Mutating a nanobody against an actinomycete DNA-binding protein

The target was a DNA-binding protein from Actinomycetes, possibly a single domain of it: MPEQEVATEPVLYRVKDAMAVLRMSKTVIYELIRAGRLRTVKEGRTRFVPASAIAEYVALLEREAGGRK

The starting nanobody, numbered sequentially along its chain, was the first template: QVQLQESGGGLVQPGGSLRLSCAASGLTFRINAMGWFRQAPGKEREFVAMIGSRDSSADYADSVKGRFTISRDNGKNTVYLQMDSLKPEDTAVYYCAALIIRRGVFGIRGLRLSWGQGTQVTVSS

Modelled complex:
């Protein structure tokens, strides 16, 4: 029954949370941001990774792997 | 195993409107966000819009802000893309996408992006 949800994931991830989702170190995440491979937005002083940016990044990896079937 | 079914594509004149729908079915472990990408002929698939599974928070590509609106059924795994003020540049196959993060007792167990089969939108005179 998909109506029950254990925990709600935010649409915006703080960099710390994006590290957990992507299983990447802080250094790797900031390299991706610098290289333009992972999009972020700032809200005030805090940098966020939108869920859409995670989706874009996954799609990019699939393309580079030759993986769209 | 999540299955995504799009509908609502078609042919429309510039300035017109269309509404796309995407319904998720099958084993829905945890869909964290659902949304839309599009792919025009000869171009890479690009992000259009995405909405979180439990809040109204939505994100849009700059090229569609103010013209497209993403929404979802309350408590359901169905999302809609209302496309207004359509331009020839919006012509593309629109793909539904679901971002799935599996959580277990020990934290994040997996990350997956699932795709629908696509629906054609053509904006032409």
């Amino acid at each position: 029954m998909p109506e029950q949800e254990v925990a709600t994931e935010p649409v915006l991830y703080r960099v710390k949370d994006a590290m957990a989702v992507l299983r990447m170190s802080k250094t790797v995440i900031y390299e991706l941001i610098r290289a333009g491979r992972l999009r972020t937005v700032k809200e005030g002083r805090t940098r966020f990774v939108p869920a859409s940016a995670i989706a874009e990044y996954v799609a990019l990896l699939e393309r580079e792997a030759g993986g769209r079937k | 195993q999540v299955q995504l079914q799009e509908s609502g594509g078609g042919l429309v004149q510039p300035g017109g409107s269309l509404r796309l729908s995407c319904a998720a079915s099958g084993l829905t472990f945890r869909i964290n966000a659902m949304g839309w990408f599009r792919q025009a002929p000869g171009k890479e698939r690009e992000f259009v819009a995405m909405i979180g599974s439990r809040d109204s928070s939505a994100d849009y590509a700059d090229s569609v802000k103010g013209r497209f609106t993403i929404s979802r059924d309350n408590g359901k795994n169905t999302v809609y893309l209302q496309m207004d003020s359509l331009k020839p540049e919006d012509t593309a196959v629109y793909y539904c996408a679901a971002l799935i993060i599996r959580r277990g007792v020990f934290g994040i167990r997996g990350l997956r992006l699932s795709w629908g089969q696509g629906t054609q939108v053509t904006v032409s005179s």

All structures and outcomes were computed rather than measured, with each effect drawn from a comparison of predicted interfaces.

Under D59G and L113V, the interface was predicted to become far weaker. In the template, binder Asp59 in CDR2 formed a salt bridge with target Arg39 and a hydrogen bond with target Ser52, while binder Leu113 in CDR3 lay against the target's helical Ala55, Val58 and Ala59. The variant could not be placed reliably. Glycine has no side chain to make those bonds and valine has less reach than leucine, so either mutation could have been responsible.

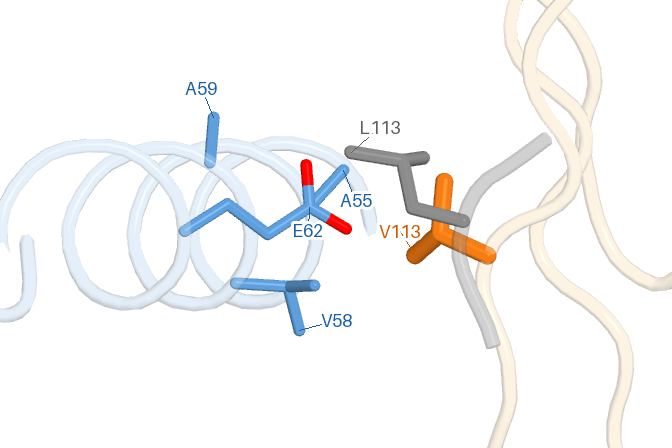
L113V beside target Ala55, Val58, Ala59 and Glu62, with the old side chain gray, the new one orange and target residues blue. In every panel, a dashed line is a polar contact in that particular model; only those that persist from model to model count as bonds in the text.

In silico, D59N, L99W and L113Q together lowered affinity sharply, and no dependable binding geometry emerged. Binder Leu99 had rested on target Ala51 and Ile54, where tryptophan may have been too large. However, the variant also removed the charge of binder Asp59 and gave the nonpolar contact of Leu113 to a polar amide.

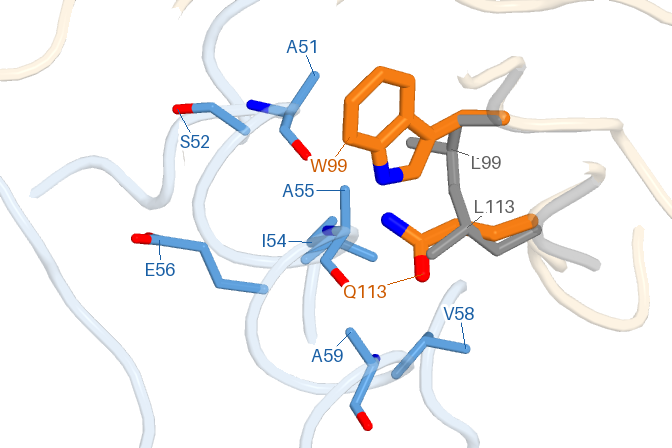
L113Q and L99W overlaid on the template's pose, near target Ala51, Ile54, Ala55, Val58 and Ala59.

As a result of T28I and R54Y, predicted affinity decreased. Binder position 28 made no lasting contact in either form. Binder Arg54 had leaned on target Thr8, whereas the tyrosine only grazed target Thr8 and Glu9. Losing a positive charge near the target's acidic N-terminal stretch was one plausible cause.

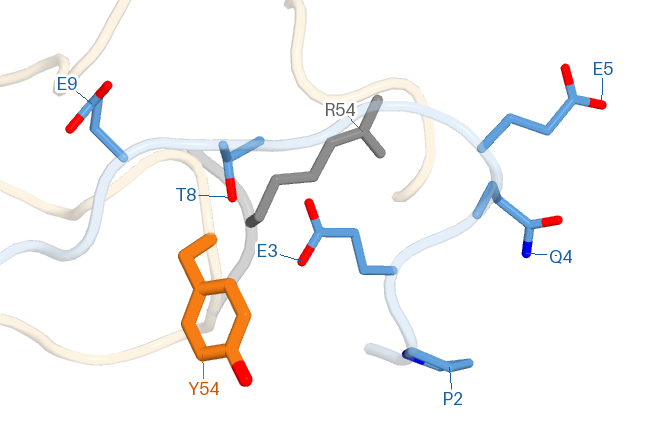
R54Y with target Glu3, Glu5, Thr8 and Glu9.

After R54K and D55N, the binder was expected to hold the target about as tightly as the template did, and neither mutation was kept. The binder shifted, losing both the contact of its Arg54 with target Thr8 and the faint one of its Asp55 with target Val11. Those contacts therefore seemed dispensable, at least with lysine preserving the positive charge.

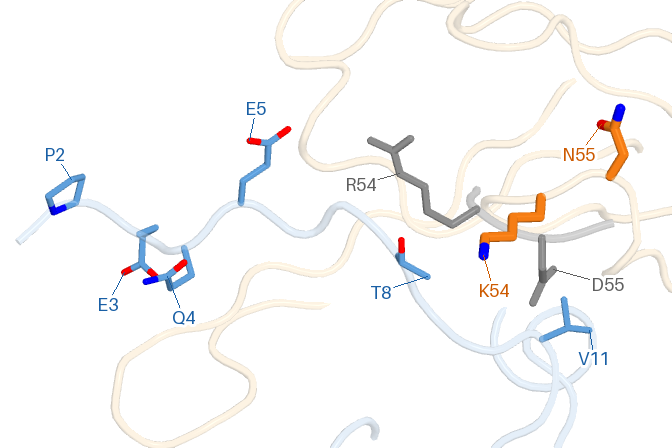
R54K and D55N with target Glu3, Glu5, Thr8 and Val11.

Under D55P, L99G and I101V, the modelled interface became much weaker, and the binder's position was uncertain. Glycine removed the side chain that had met target Ala51 and Ile54, and valine shortened binder Ile101, which had touched target Val21. Lost nonpolar surface may have mattered, as may the backbone restriction that proline imposed on CDR2.

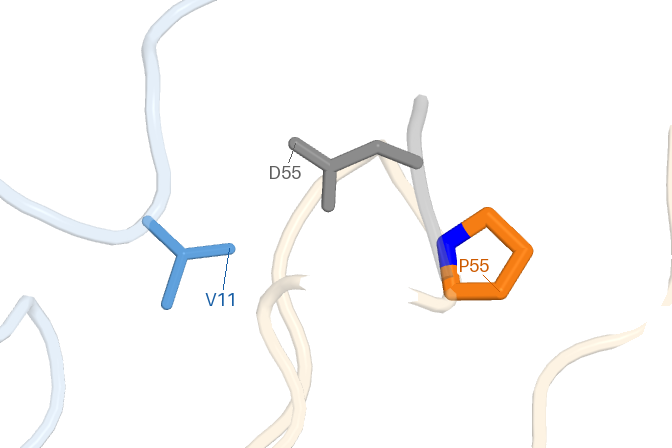
D55P overlaid on the template's pose, near target Val11.

In silico, I51E with L111F reduced affinity and left no trustworthy model of the complex. Binder Leu111 had fitted against target Val21, Ile54 and Val58, a hydrophobic patch that a rigid ring might suit less well. Binder Ile51 had no stable target contact, so any harm from glutamate there was probably indirect, perhaps through the nanobody's own packing.

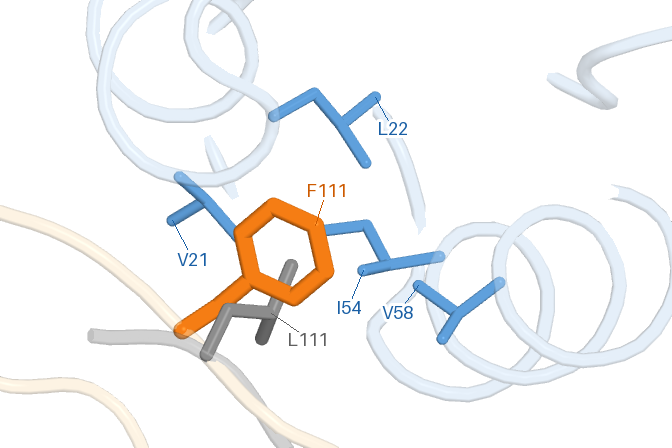
L111F with target Val21, Leu22, Ile54 and Val58.

As a result of R30I and I101F, computed affinity fell steeply. Binder Arg30 had not engaged the target consistently, while Ile101 had lain against target Val21. Phenylalanine may have fitted poorly there, or the lost charge may have mattered at a distance, but without a reliable structure the contacts could not settle the question.

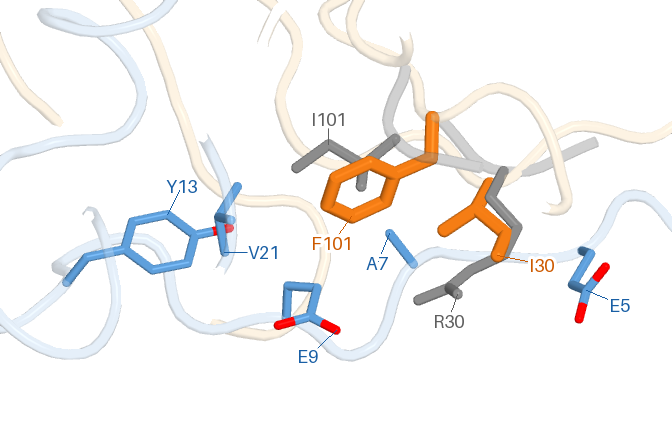
I101F and R30I with target Glu5, Glu9, Tyr13 and Val21.

After T28Y and L99M, the binder was predicted to grip the target more loosely than the template did. Binder position 28 again stayed out of the interface. Met99 reached the same target residues as leucine, Ala51 and Ile54, but binder Leu111 lost its contact with Ile54. The longer, unbranched methionine may have disturbed the neighboring packing, although an effect of T28Y could not be excluded.

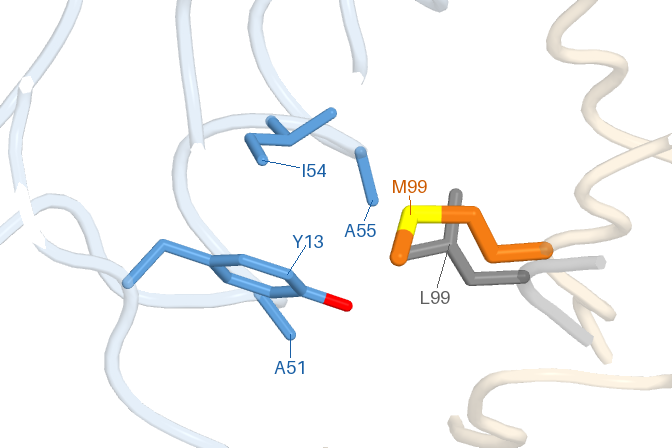
L99M with target Tyr13, Ala51, Ile54 and Ala55.

Under D55M and D59G, the predicted interface weakened greatly, with no well-defined arrangement of the two proteins. Binder Asp55 had only brushed target Val11, and asparagine had been tolerated in its place. Suspicion thus fell mainly on the loss of binder Asp59 and its bonds to target Arg39 and Ser52.

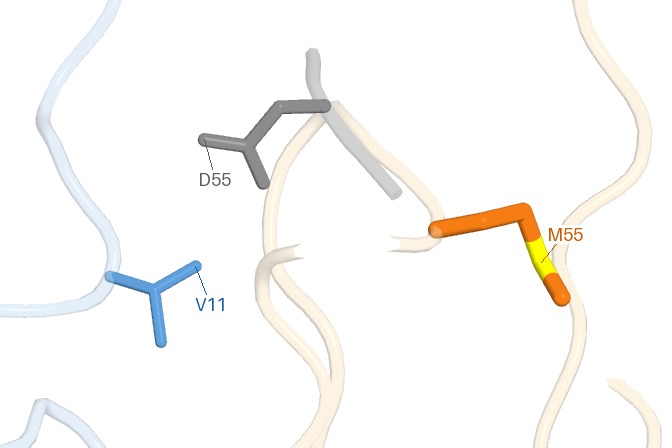
D55M overlaid on the template's pose, near target Val11.

In silico, the combination of A33S, D55V and L111W lowered affinity. The binder moved, its Ser33 gained a hydrogen bond to target Glu9, and its Val55 made no persistent contact. Binder Trp111 hydrogen-bonded to the backbone of target Val21 and touched Val21, Leu22 and Val58, but lacked leucine's contact with Ile54. Together with the phenylalanine variant, this suggested that the patch accommodated aromatic rings poorly, though neither mutation was tested alone.

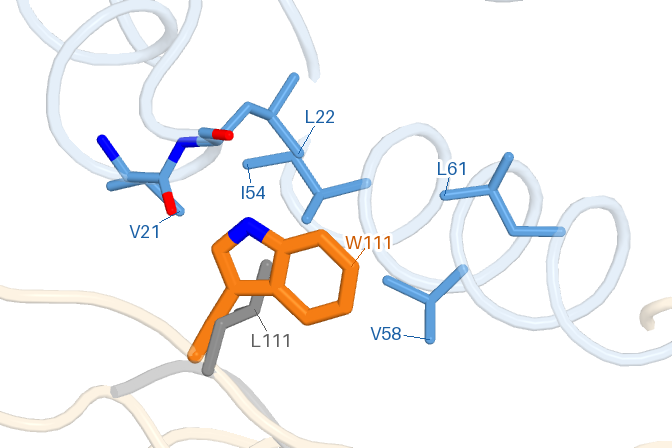
L111W with target Val21, Leu22, Ile54, Val58 and Leu61.

With S57G and L111I, predicted affinity held about level, and the template was left as it was. The binder shifted, and its Gly57 only skimmed target Val11, against which serine had packed. Binder Ile111 retained target Val21 but lost Ile54 and Val58. The contacts did not explain why these losses cost so little.

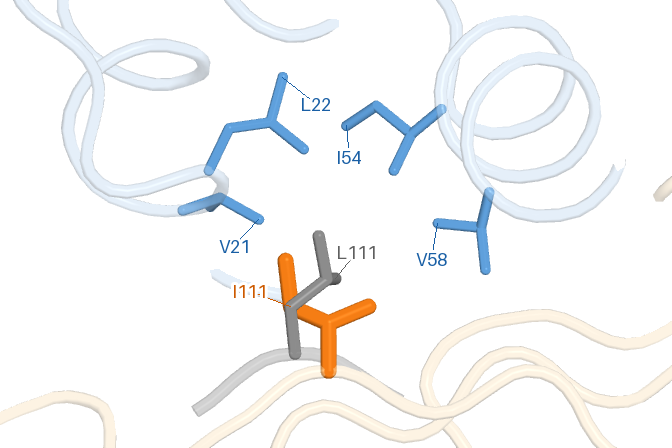
L111I with target Val21, Leu22, Ile54 and Val58.

After D59E and L99S, the modelled binder held on far more loosely than the template and could not be positioned with confidence. Glutamate kept the charge of binder Asp59, but its extra methylene may have misaligned the bonds to target Arg39 and Ser52. Serine, meanwhile, offered a small polar group where leucine had covered target Ala51 and Ile54.

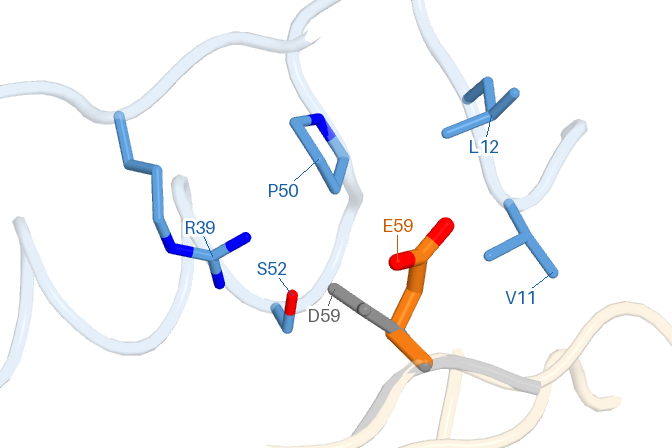
D59E overlaid on the template's pose, near target Val11, Arg39, Pro50 and Ser52.

Under N32I and A33F, the computed interface became far weaker. In the template's CDR1, Asn32 made only glancing contact with target Tyr13, as did Ala33 with target Ala51. Both mutations added purely hydrophobic side chains near the polar groups of target Glu9 and Tyr13, a possible mismatch, but the variant gave no reliable geometry in which to check it.

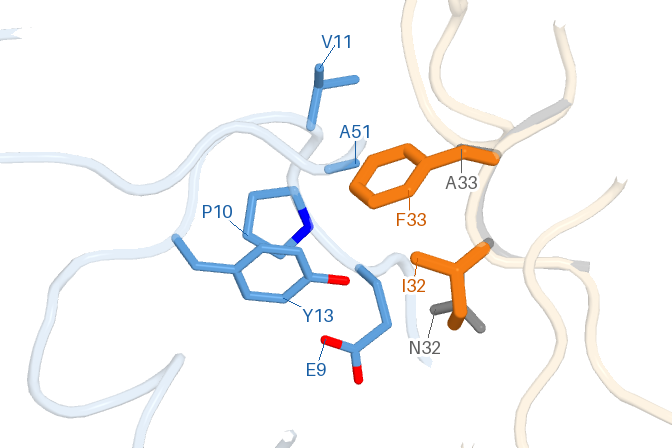
A33F and N32I overlaid on the template's pose, near target Glu9, Pro10, Tyr13 and Ala51.

In silico, L99G with I101L cut affinity severely and left the binding mode unresolved. Leucine preserved the hydrophobic character of binder position 101, which had contacted target Val21. Glycine was the more drastic substitution and the likelier cause, since it removed packing against target Ala51 and Ile54 and could have loosened the base of CDR3.

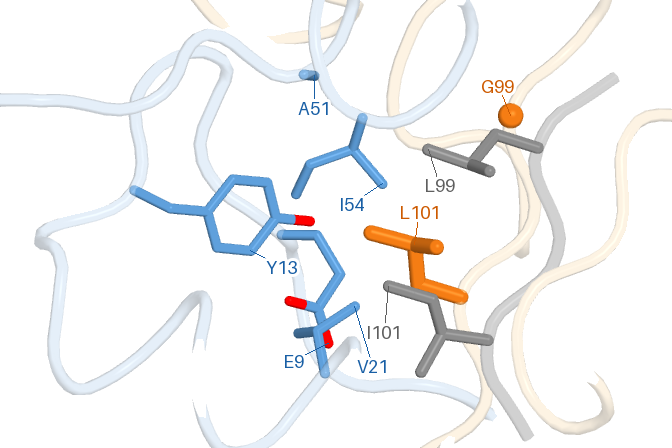
I101L and L99G with target Tyr13, Val21, Ala51 and Ile54.

As a result of A33Y and F106G, predicted affinity increased, and this variant became the template. Where alanine had scarcely reached target Ala51, binder Tyr33 packed against target Glu9, Pro10, Tyr13 and Ala51 and hydrogen-bonded to Tyr13 and the backbone of Pro10. Binder position 106 had no regular contact before or after. The binder also moved: its Ser53 gained hydrogen bonds to target Glu9, while its Asp59 exchanged the salt bridge with target Arg39 and packing on Ser52 for contact with Val11.

Tyrosine probably supplied the gain by pairing a broad ring with a hydroxyl suited to this partly polar site. Phenylalanine, tried earlier, lacked that hydroxyl, although the different accompanying mutations prevented a clean comparison.

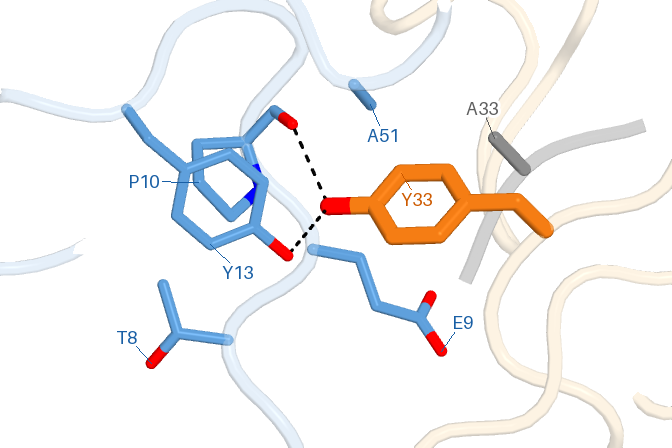
A33Y with target Thr8, Glu9, Pro10, Tyr13 and Ala51.

After D55G and S57G, the binder was expected to hold the target more tightly than the new template did, and both mutations were carried forward. Binder Gly55 had no steady partner, and Gly57 only grazed target Val11. Elsewhere, binder Arg103 gained a salt bridge with target Glu9, while binder Ser53 lost its bonds to that residue and Asp59 its contact with target Val11. The glycines may have acted indirectly by letting CDR2 relax.

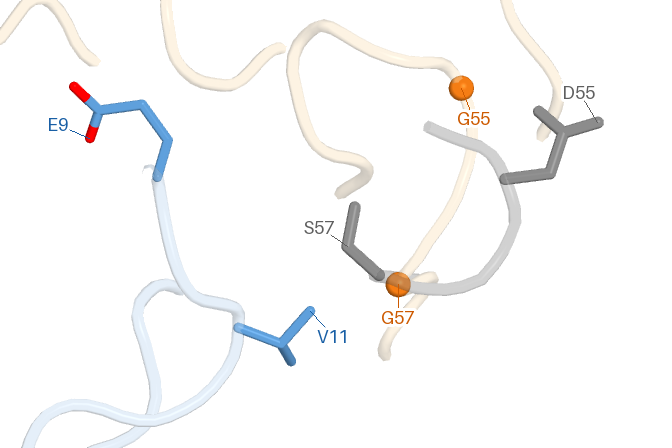
S57G and D55G with target Glu9 and Val11.

Under G52S, S53A and I101R, the predicted interface became stronger, and all three mutations were kept. The binder shifted, and CDR2 gathered around target Glu9. Binder Ser52 packed against it, the backbones of Ala53 and Arg54 hydrogen-bonded to it, and Arg54 added packing and a salt bridge. Binder Arg101 replaced isoleucine's packing on target Val21 with a hydrogen bond to that residue's backbone. These polar gains apparently outweighed the lost packing of binder Leu99 on target Ile54 and Ala55 and of binder Glu44 on target Arg63, though no single mutation could be credited.

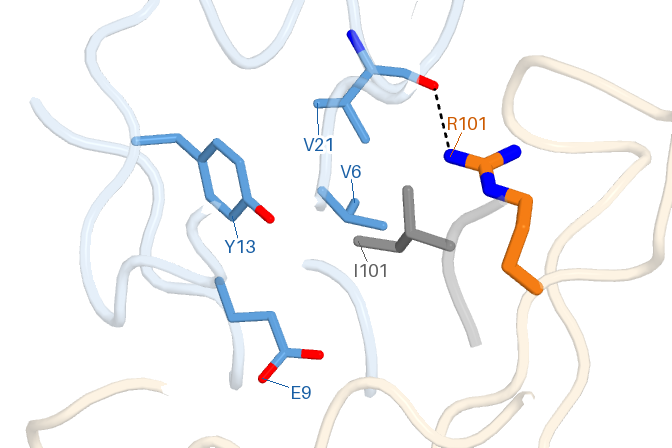
I101R with target Val6, Glu9, Tyr13 and Val21.

This last variant was the best overall. It carried A33Y, G52S, S53A, D55G, S57G, I101R and F106G, had a confidently modelled interface, and was predicted to bind far better than the starting nanobody.

Its sequence was: QVQLQESGGGLVQPGGSLRLSCAASGLTFRINYMGWFRQAPGKEREFVAMISARGSGADYADSVKGRFTISRDNGKNTVYLQMDSLKPEDTAVYYCAALIRRRGVGGIRGLRLSWGQGTQVTVSS

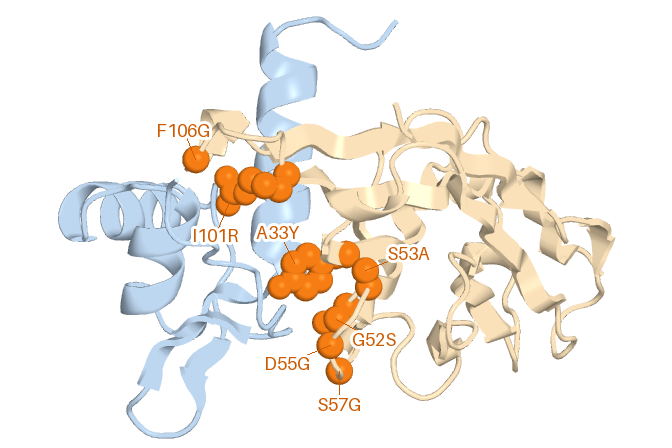
The final complex, with the target pale blue, the binder pale orange and the side chains that differ from the start as orange spheres.

Taken together, the predictions favored a binder that met the target's N-terminal loop with polar groups and its helical face with hydrophobic ones. At the loop, they favored tyrosine at binder position 33, bonding to target Pro10 and Tyr13, and a CDR2 rich in small residues. Target Glu9 was the focus, engaged in the final model by binder Asn32, the backbone of positions 53 to 55 and the positive charge of Arg54.

On the helical face, binder Phe37, Phe47, Met50, Leu111 and Leu113 covered the stretch from target Ser52 to Ala59, and binder Ile108 lay among target Leu22, Met24, Tyr57 and Leu61. Polar links bordered this surface, from binder Asp59 to target Ser52, binder Glu44 to target Arg63, and binder Arg101 to the backbone of target Val21. Binder positions 37, 44, 47, 50 and 108 were never mutated, so their roles rested on modelled contacts alone.

The predictions disfavored every variant that replaced binder Asp59, Leu99 or Leu113, although Leu99 had no firm target contact in the final model. They also disfavored aromatic rings at position 111 and a purely hydrophobic pair at positions 32 and 33. Because the mutations always came in groups, each of these preferences remained an inference.